The starting design was a 124-residue nanobody modelled against an NlpC/P60 domain-containing protein from Pseudomonas. All structures and binding effects described here came from computation, not measurement.

Target sequence: MHRLLQSARQLVGTPYRWGGTSAKTGFDCSGLLVYLFRKEIGLELPRTTRSMIHQKHRQVPRHALKPGDAVFFSHNGGARVSHVGLYLGDDRFIHAPRSGKTVRIDSLSNSYWDRNFTTARRFRH

Starting nanobody, numbered sequentially rather than by an antibody scheme: EVQLVESGGGLVQPGGSLRLSCAASGFTFSYYYMSWVRQAPGKGLEWIGRIGYSGGAFYNPSLESLVTISRDNSKNTLYLQMNSLRAEDTATYYCARVNNFIRSDNPLLKIDVWGQGTTVTVSS

This is the structural model for those sequences.
Amino acid sequence: MHRLLQSARQLVGTPYRWGGTSAKTGFDCSGLLVYLFRKEIGLELPRTTRSMIHQKHRQVPRHALKPGDAVFFSHNGGARVSHVGLYLGDDRFIHAPRSGKTVRIDSLSNSYWDRNFTTARRFRH
Amino acid sequence: EVQLVESGGGLVQPGGSLRLSCAASGFTFSYYYMSWVRQAPGKGLEWIGRIGYSGGAFYNPSLESLVTISRDNSKNTLYLQMNSLRAEDTATYYCARVNNFIRSDNPLLKIDVWGQGTTVTVSS
């Protein structure tokens, strides 16, 4: 778990790339998690945010988030998720936000991420 | 015992403002997303909006210009500010607790605890 978080923080500034799963060329939101979990945990996650939600993994309430949990967001607060990040603790998460941006750390305390938070999963090996 | 108790309802003239309060007890208020819902006489339930732990609110688009949802976690209290009220806003207003484990596009289906409601009447 510590290595996962260290590796994630080292990727800040990496460009967003739609369909991306490479530290050299960039990541999309789910690609970042696929890369990190394969590299540091040896766990093969589904490639898309929606596929990650369909897997039977431990659902985590927001108040019980721990570093390494995946946090999922929707555009309108509905059941359809459109974005994922990796929780770092202290209401912070790391993610590849969208085209034209880089991997960055944001806060669940920010009103946009607070209102769009949908669910979380704990992927245990 | 989990309880949600609304207050602040009453008679208000068209164009007026009203602030509703909801006192929460029996659970850790700051751990839950909260919601307001209303029901006009003879009508179905209408979802007003949802507020996250940190005050990020998401509203029914048809009501967004009328309402503001806020919360004070230190007082275990949820608020609904309503402005420019119209006769059609006459309803019973319910405080509600959201269960984030329920995944649904219908926000009413995500509610696991309801208050008793407070009645707002908008009449000249």

The binder's CDR2 gathered around target Asp114, hydrogen-bonding to it through the backbone of Tyr53, Ser54, Gly55 and Gly56. CDR1 lay against target Arg62, His63, Asp114 and Phe117, while CDR3 reached target Gln59, Pro61 and Ala79. Each round was judged against the reference, the best design so far.

Round 1 made R50S in CDR2, where Arg50 had hydrogen-bonded to the backbone of target Gly77 and Arg115. The substitution seemed to leave predicted affinity lower, and it was dropped. The variant could not be placed reliably, but serine was probably too short to reach either backbone site.

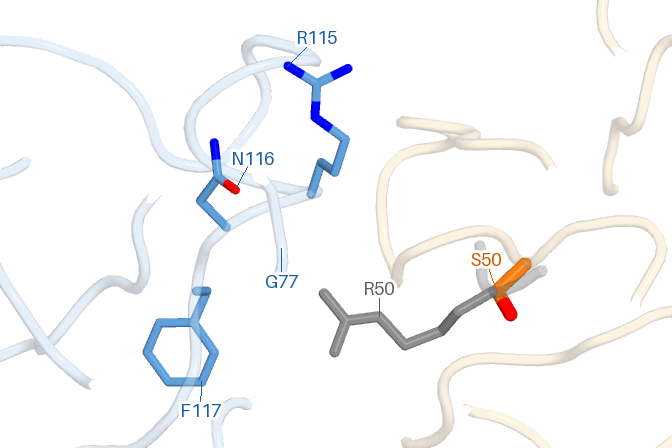
R50S near target Gly77 and Arg115, with the old side chain gray, the new one orange and target residues blue. Here and below, any dashes link polar atoms that lie close in one sampled model; the discussion ignores those that don't recur across predictions.

Round 2 tried G55N, at a glycine whose backbone bonded to target Asp114. Next to the reference, the variant was predicted to bind worse, so Gly55 stayed. No dependable model of the complex emerged. The turn may have needed glycine's small size or backbone freedom.

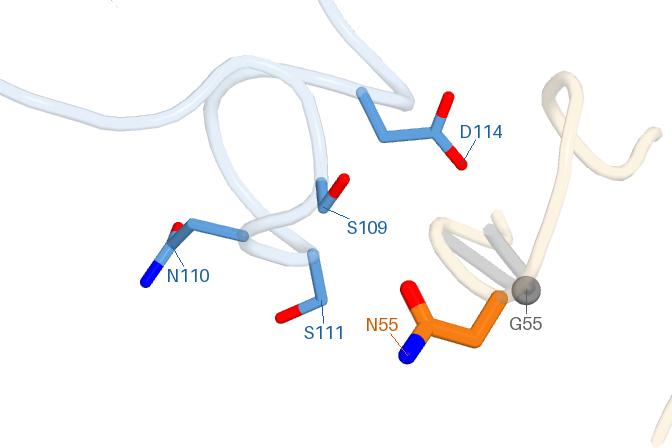
G55N beside target Ser109, Ser111 and Asp114.

Round 3 brought Y33K to CDR1. Tyr33 had hydrogen-bonded to target Arg62 and Asp114 and rested against Phe117. With this substitution, predicted binding improved, and the variant became the reference. Lys33 bonded to the backbone of target Phe117, and binder Tyr53 now packed against that residue. Binder Arg50 lost its bond to target Arg115, while binder Arg103 no longer sat near the like charge of target Arg121. Lysine's positive tip plausibly suited the backbone carbonyls at the end of the target's short helix.

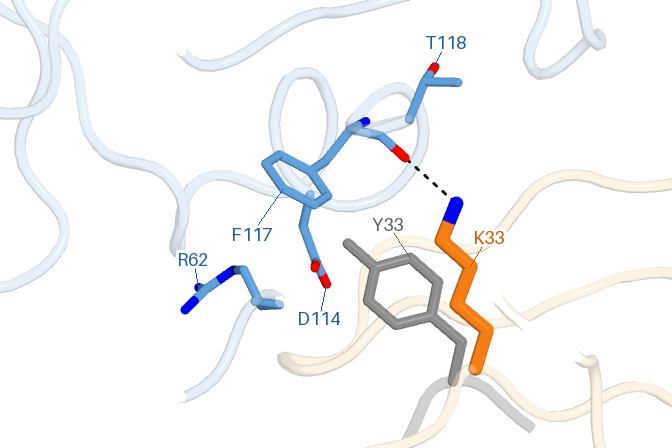
Y33K among target Arg62, Asp114 and Phe117.

Round 4 tested R103I in CDR3, where Arg103 by then bonded to the backbone of target Ala79. For this variant, modelled binding persisted about unchanged, and arginine was retained. Ile103 made no consistent contact, suggesting that the lost bond had contributed little on balance.

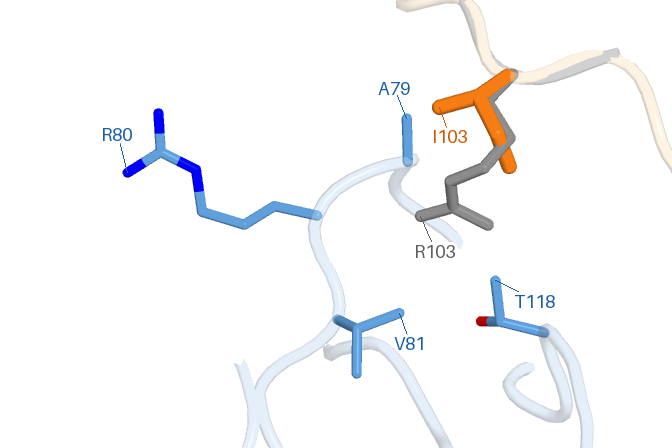
R103I near target Ala79, Arg80 and Thr118.

Round 5 made F58Y, adding a hydroxyl to a CDR2 ring that lay against target loop residues Asn76 and Gly77. Versus the reference, the variant was predicted to be about as good a binder, and it was not adopted. Tyr58 kept the packing and added a hydrogen bond to the backbone of target Asn76, which perhaps only replaced bonds to water.

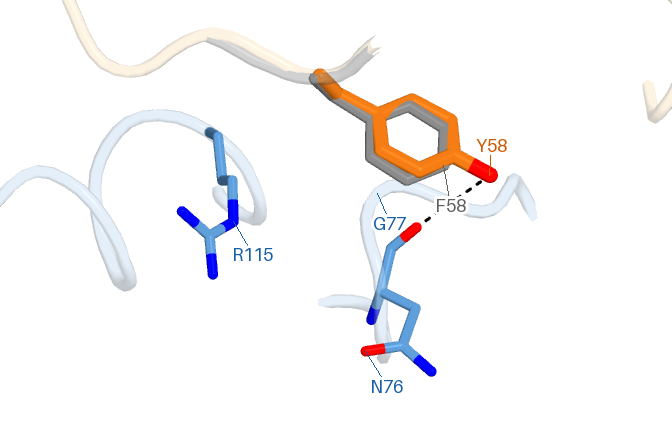
F58Y beside target Asn76, Gly77 and Arg115.

In round 6 the change was Y31T, at a CDR1 tyrosine that leaned on target His63. The computed effect was a far looser hold, and Tyr31 stayed. The variant's position on the target was uncertain. A short, branched threonine probably could not cover the histidine as a flat ring had.

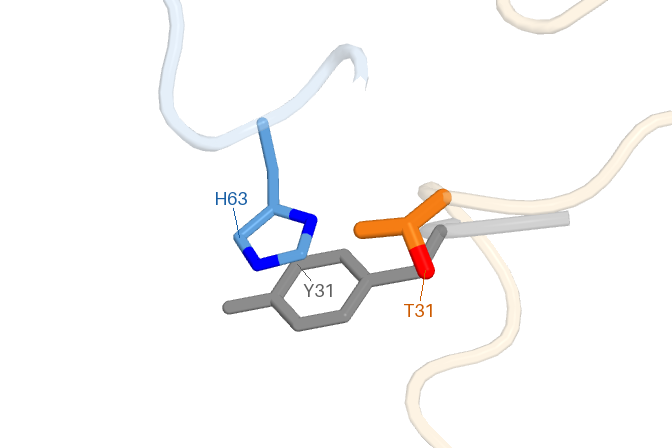
Y31T next to target His63.

Round 7 tried F58N, replacing the ring that rested on target Asn76 and Gly77. This appeared to leave predicted affinity higher, and F58N joined Y33K in the reference. Asn58 lay against target Arg115 instead. Binder Lys33 gained a bond to that arginine's backbone and binder Asp105 one to the backbone of target Ala79, although binder Arg103 again approached target Arg121. A side chain smaller than either aromatic ring may have let the surrounding loops settle better.

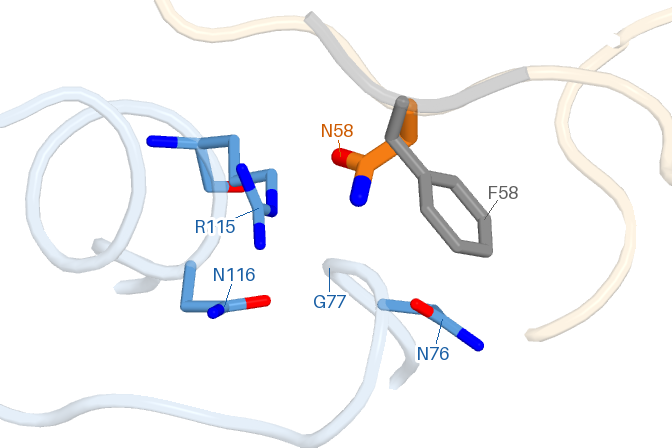
F58N among target Asn76, Gly77 and Arg115.

Round 8 made Y31H, at the tyrosine covering target His63. Next to the reference, the variant bound about equally well in the prediction, and tyrosine was kept. His31 preserved the contact. Taken with the threonine result, this suggested that a flat ring mattered more than tyrosine's hydroxyl.

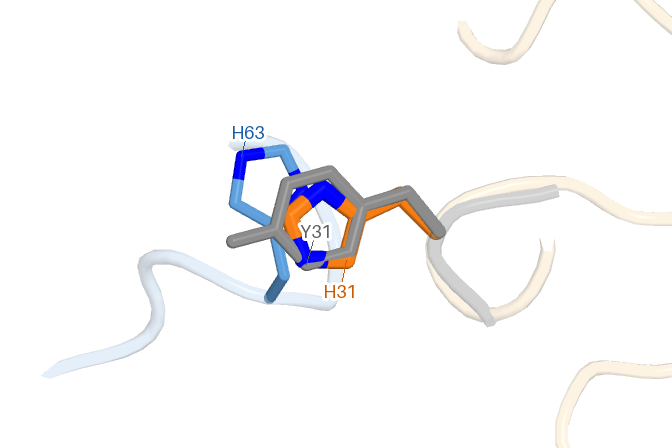
Y31H next to target His63.

Round 9 tested S104T, at a CDR3 serine that only grazed target Ala79. Predicted binding was essentially unaffected, and the reference stood. Thr104 made the same glancing contact, so its extra methyl group apparently added little.

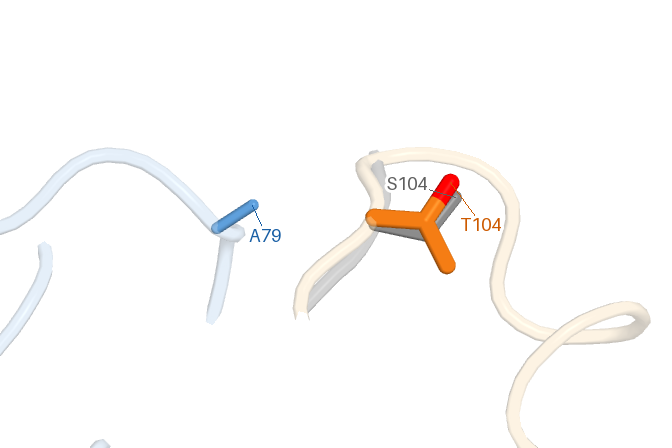
S104T near target Ala79.

Round 10 made S54A, where Ser54 bonded to target Asp114 through both backbone and side chain. For this variant, binding was expected to persist much as before, and serine remained. Ala54 kept the backbone bond and nestled against target Ser109 and Asp114. The hydroxyl thus seemed dispensable, or the new packing made up for it.

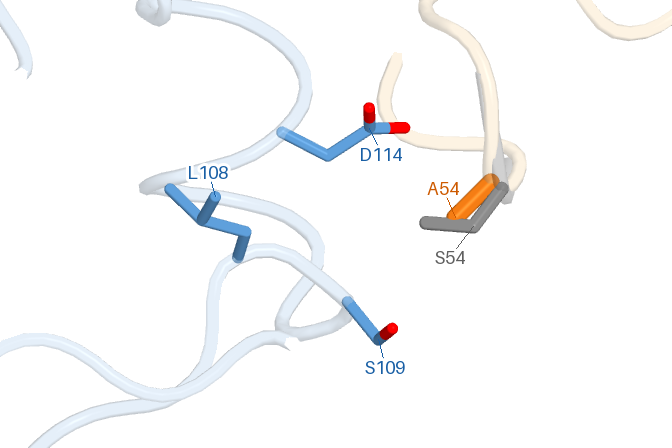
S54A beside target Leu108, Ser109 and Asp114.

Round 11 tried S104G, at the serine that brushed target Ala79. Versus the reference, the variant was the weaker predicted binder and was set aside. Gly104 still skimmed that alanine, but binder Asp105 lost its bond to it. Binder Asn58 gained a bond to the backbone of target Arg115, and binder Arg103 was no longer close to target Arg121. Since serine and threonine both served, glycine may have made CDR3 too flexible.

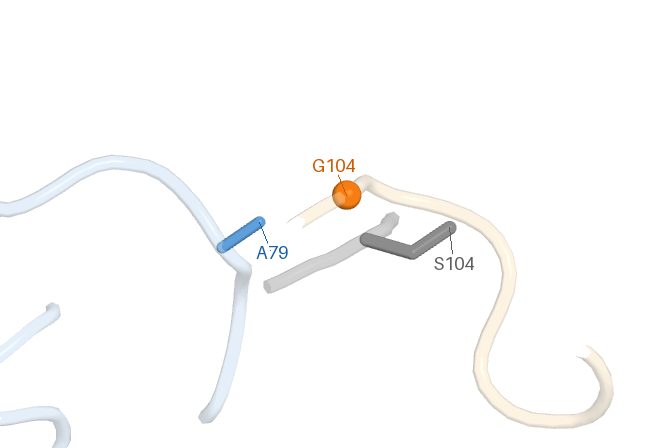
S104G near target Ala79.

In round 12 the change was G52Y, at a CDR2 glycine in marginal contact with target Asp114. The modelled hold became much looser, so glycine was kept. No trustworthy arrangement of the complex was found. A bulky ring here probably crowded the turn that gripped the aspartate.

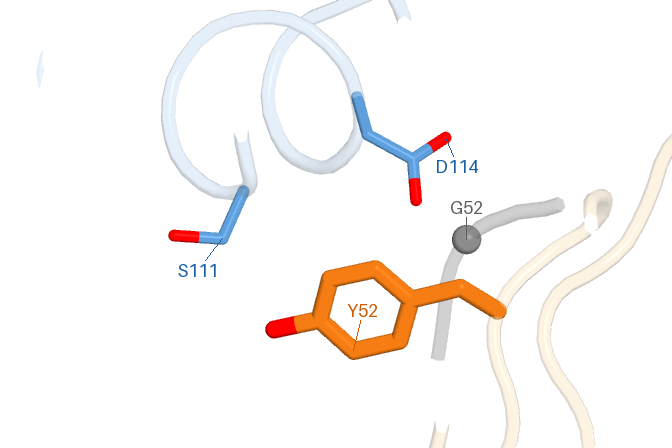
G52Y beside target Ser111 and Asp114.

Round 13 made Y53N. Tyr53 had packed against target Arg62 and Phe117 while its backbone bonded to Asp114. The substitution seemed to leave computed affinity far lower, and it was discarded. The new contacts could not be established, but asparagine presumably lacked the broad surface needed to span the arginine and phenylalanine.

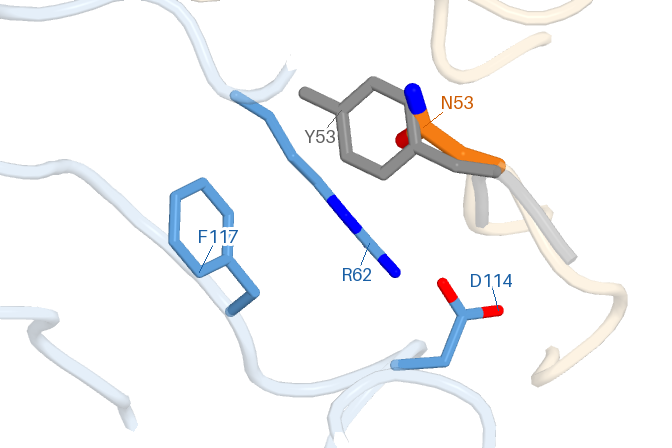
Y53N among target Arg62, Asp114 and Phe117.

Round 14 tested A57W, at a CDR2 alanine that scarcely reached target Arg115. Next to the reference, the variant was predicted to bind worse, and Ala57 stayed. Trp57 touched the arginine just as lightly, so the contacts did not explain the loss.

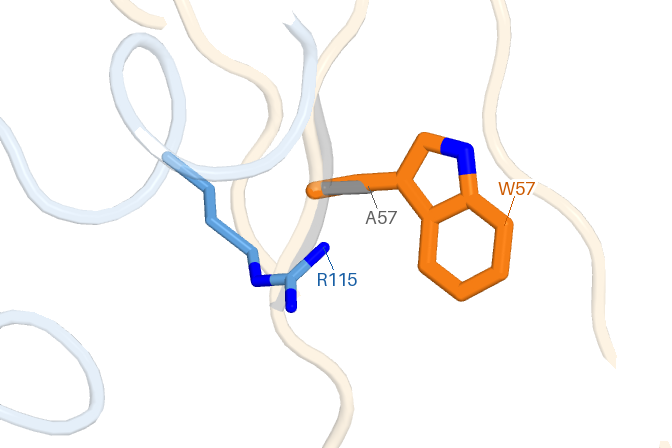
A57W near target Arg115.

Round 15 brought N100P to CDR3, where Asn100 had only faint contact with target Thr118. With this substitution, modelled binding improved, and it was carried into the reference. Pro100 was equally peripheral, leaving no new contact to credit. Proline restricts the backbone and may have steadied the loop in a useful shape.

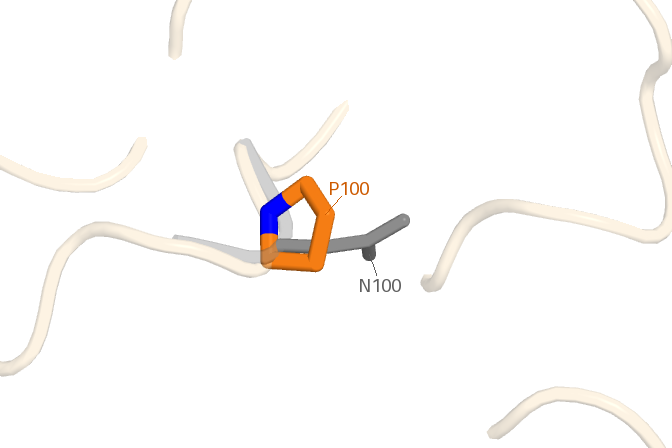
N100P, with no target residue close enough to be drawn.

Round 16 made K33E, reversing the charge of the lysine that bonded to the backbone of target Arg115 and Phe117. For this variant, predicted binding deteriorated sharply, and Lys33 was retained. The complex could not be modelled with any certainty. A charged glutamate cannot donate hydrogen bonds to carbonyls, and nearby target Asp114 probably repelled it.

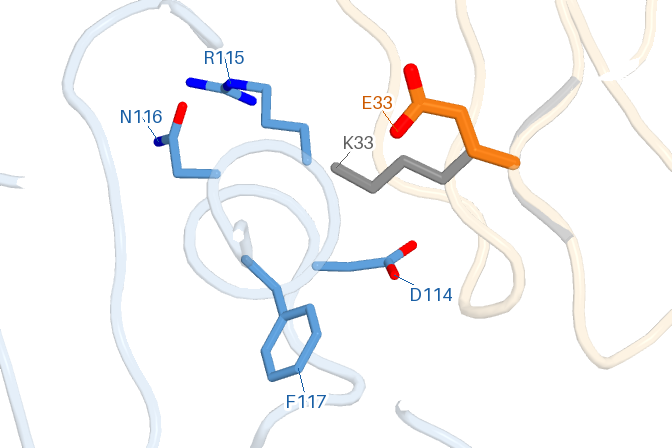
K33E laid onto the earlier design's pose, near target Asp114, Arg115 and Phe117.

The best design of the series carried Y33K, F58N and N100P. It ranked far above the start in predicted binding, and its interface was modelled with confidence.

Its sequence: EVQLVESGGGLVQPGGSLRLSCAASGFTFSYYKMSWVRQAPGKGLEWIGRIGYSGGANYNPSLESLVTISRDNSKNTLYLQMNSLRAEDTATYYCARVNPFIRSDNPLLKIDVWGQGTTVTVSS

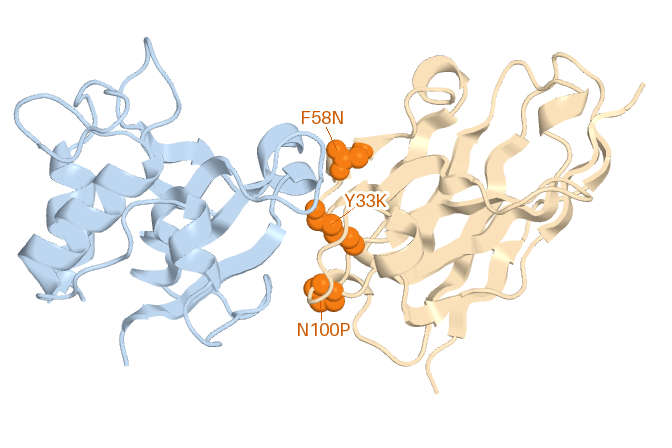
The whole final complex, with the target pale blue, the binder pale orange and the Y33K, F58N and N100P side chains as orange spheres.

Overall, the predictions favored a binder that offered hydrogen-bond donors to the target's stretch from Asp114 to Phe117. On the binder, this meant a compact CDR2 turn with glycines at 52 and 55, its backbone facing the aspartate, and a lysine at 33 reaching the target's backbone. They also favored flat rings at binder positions 31 and 53, against target His63 and the Arg62 and Phe117 pair respectively, and a long arginine at 50 reaching target Gly77. Asparagine was preferred to an aromatic ring at binder position 58, and proline to asparagine at 100.

Binder positions 54 and 103 tolerated the substitutions tried, and 104 accepted serine or threonine. The predictions weighed most heavily against a negative charge at 33, bulk at 52 and loss of the ring at 31 or 53. They also disfavored serine at 50, asparagine at 55, tryptophan at 57 and glycine at 104.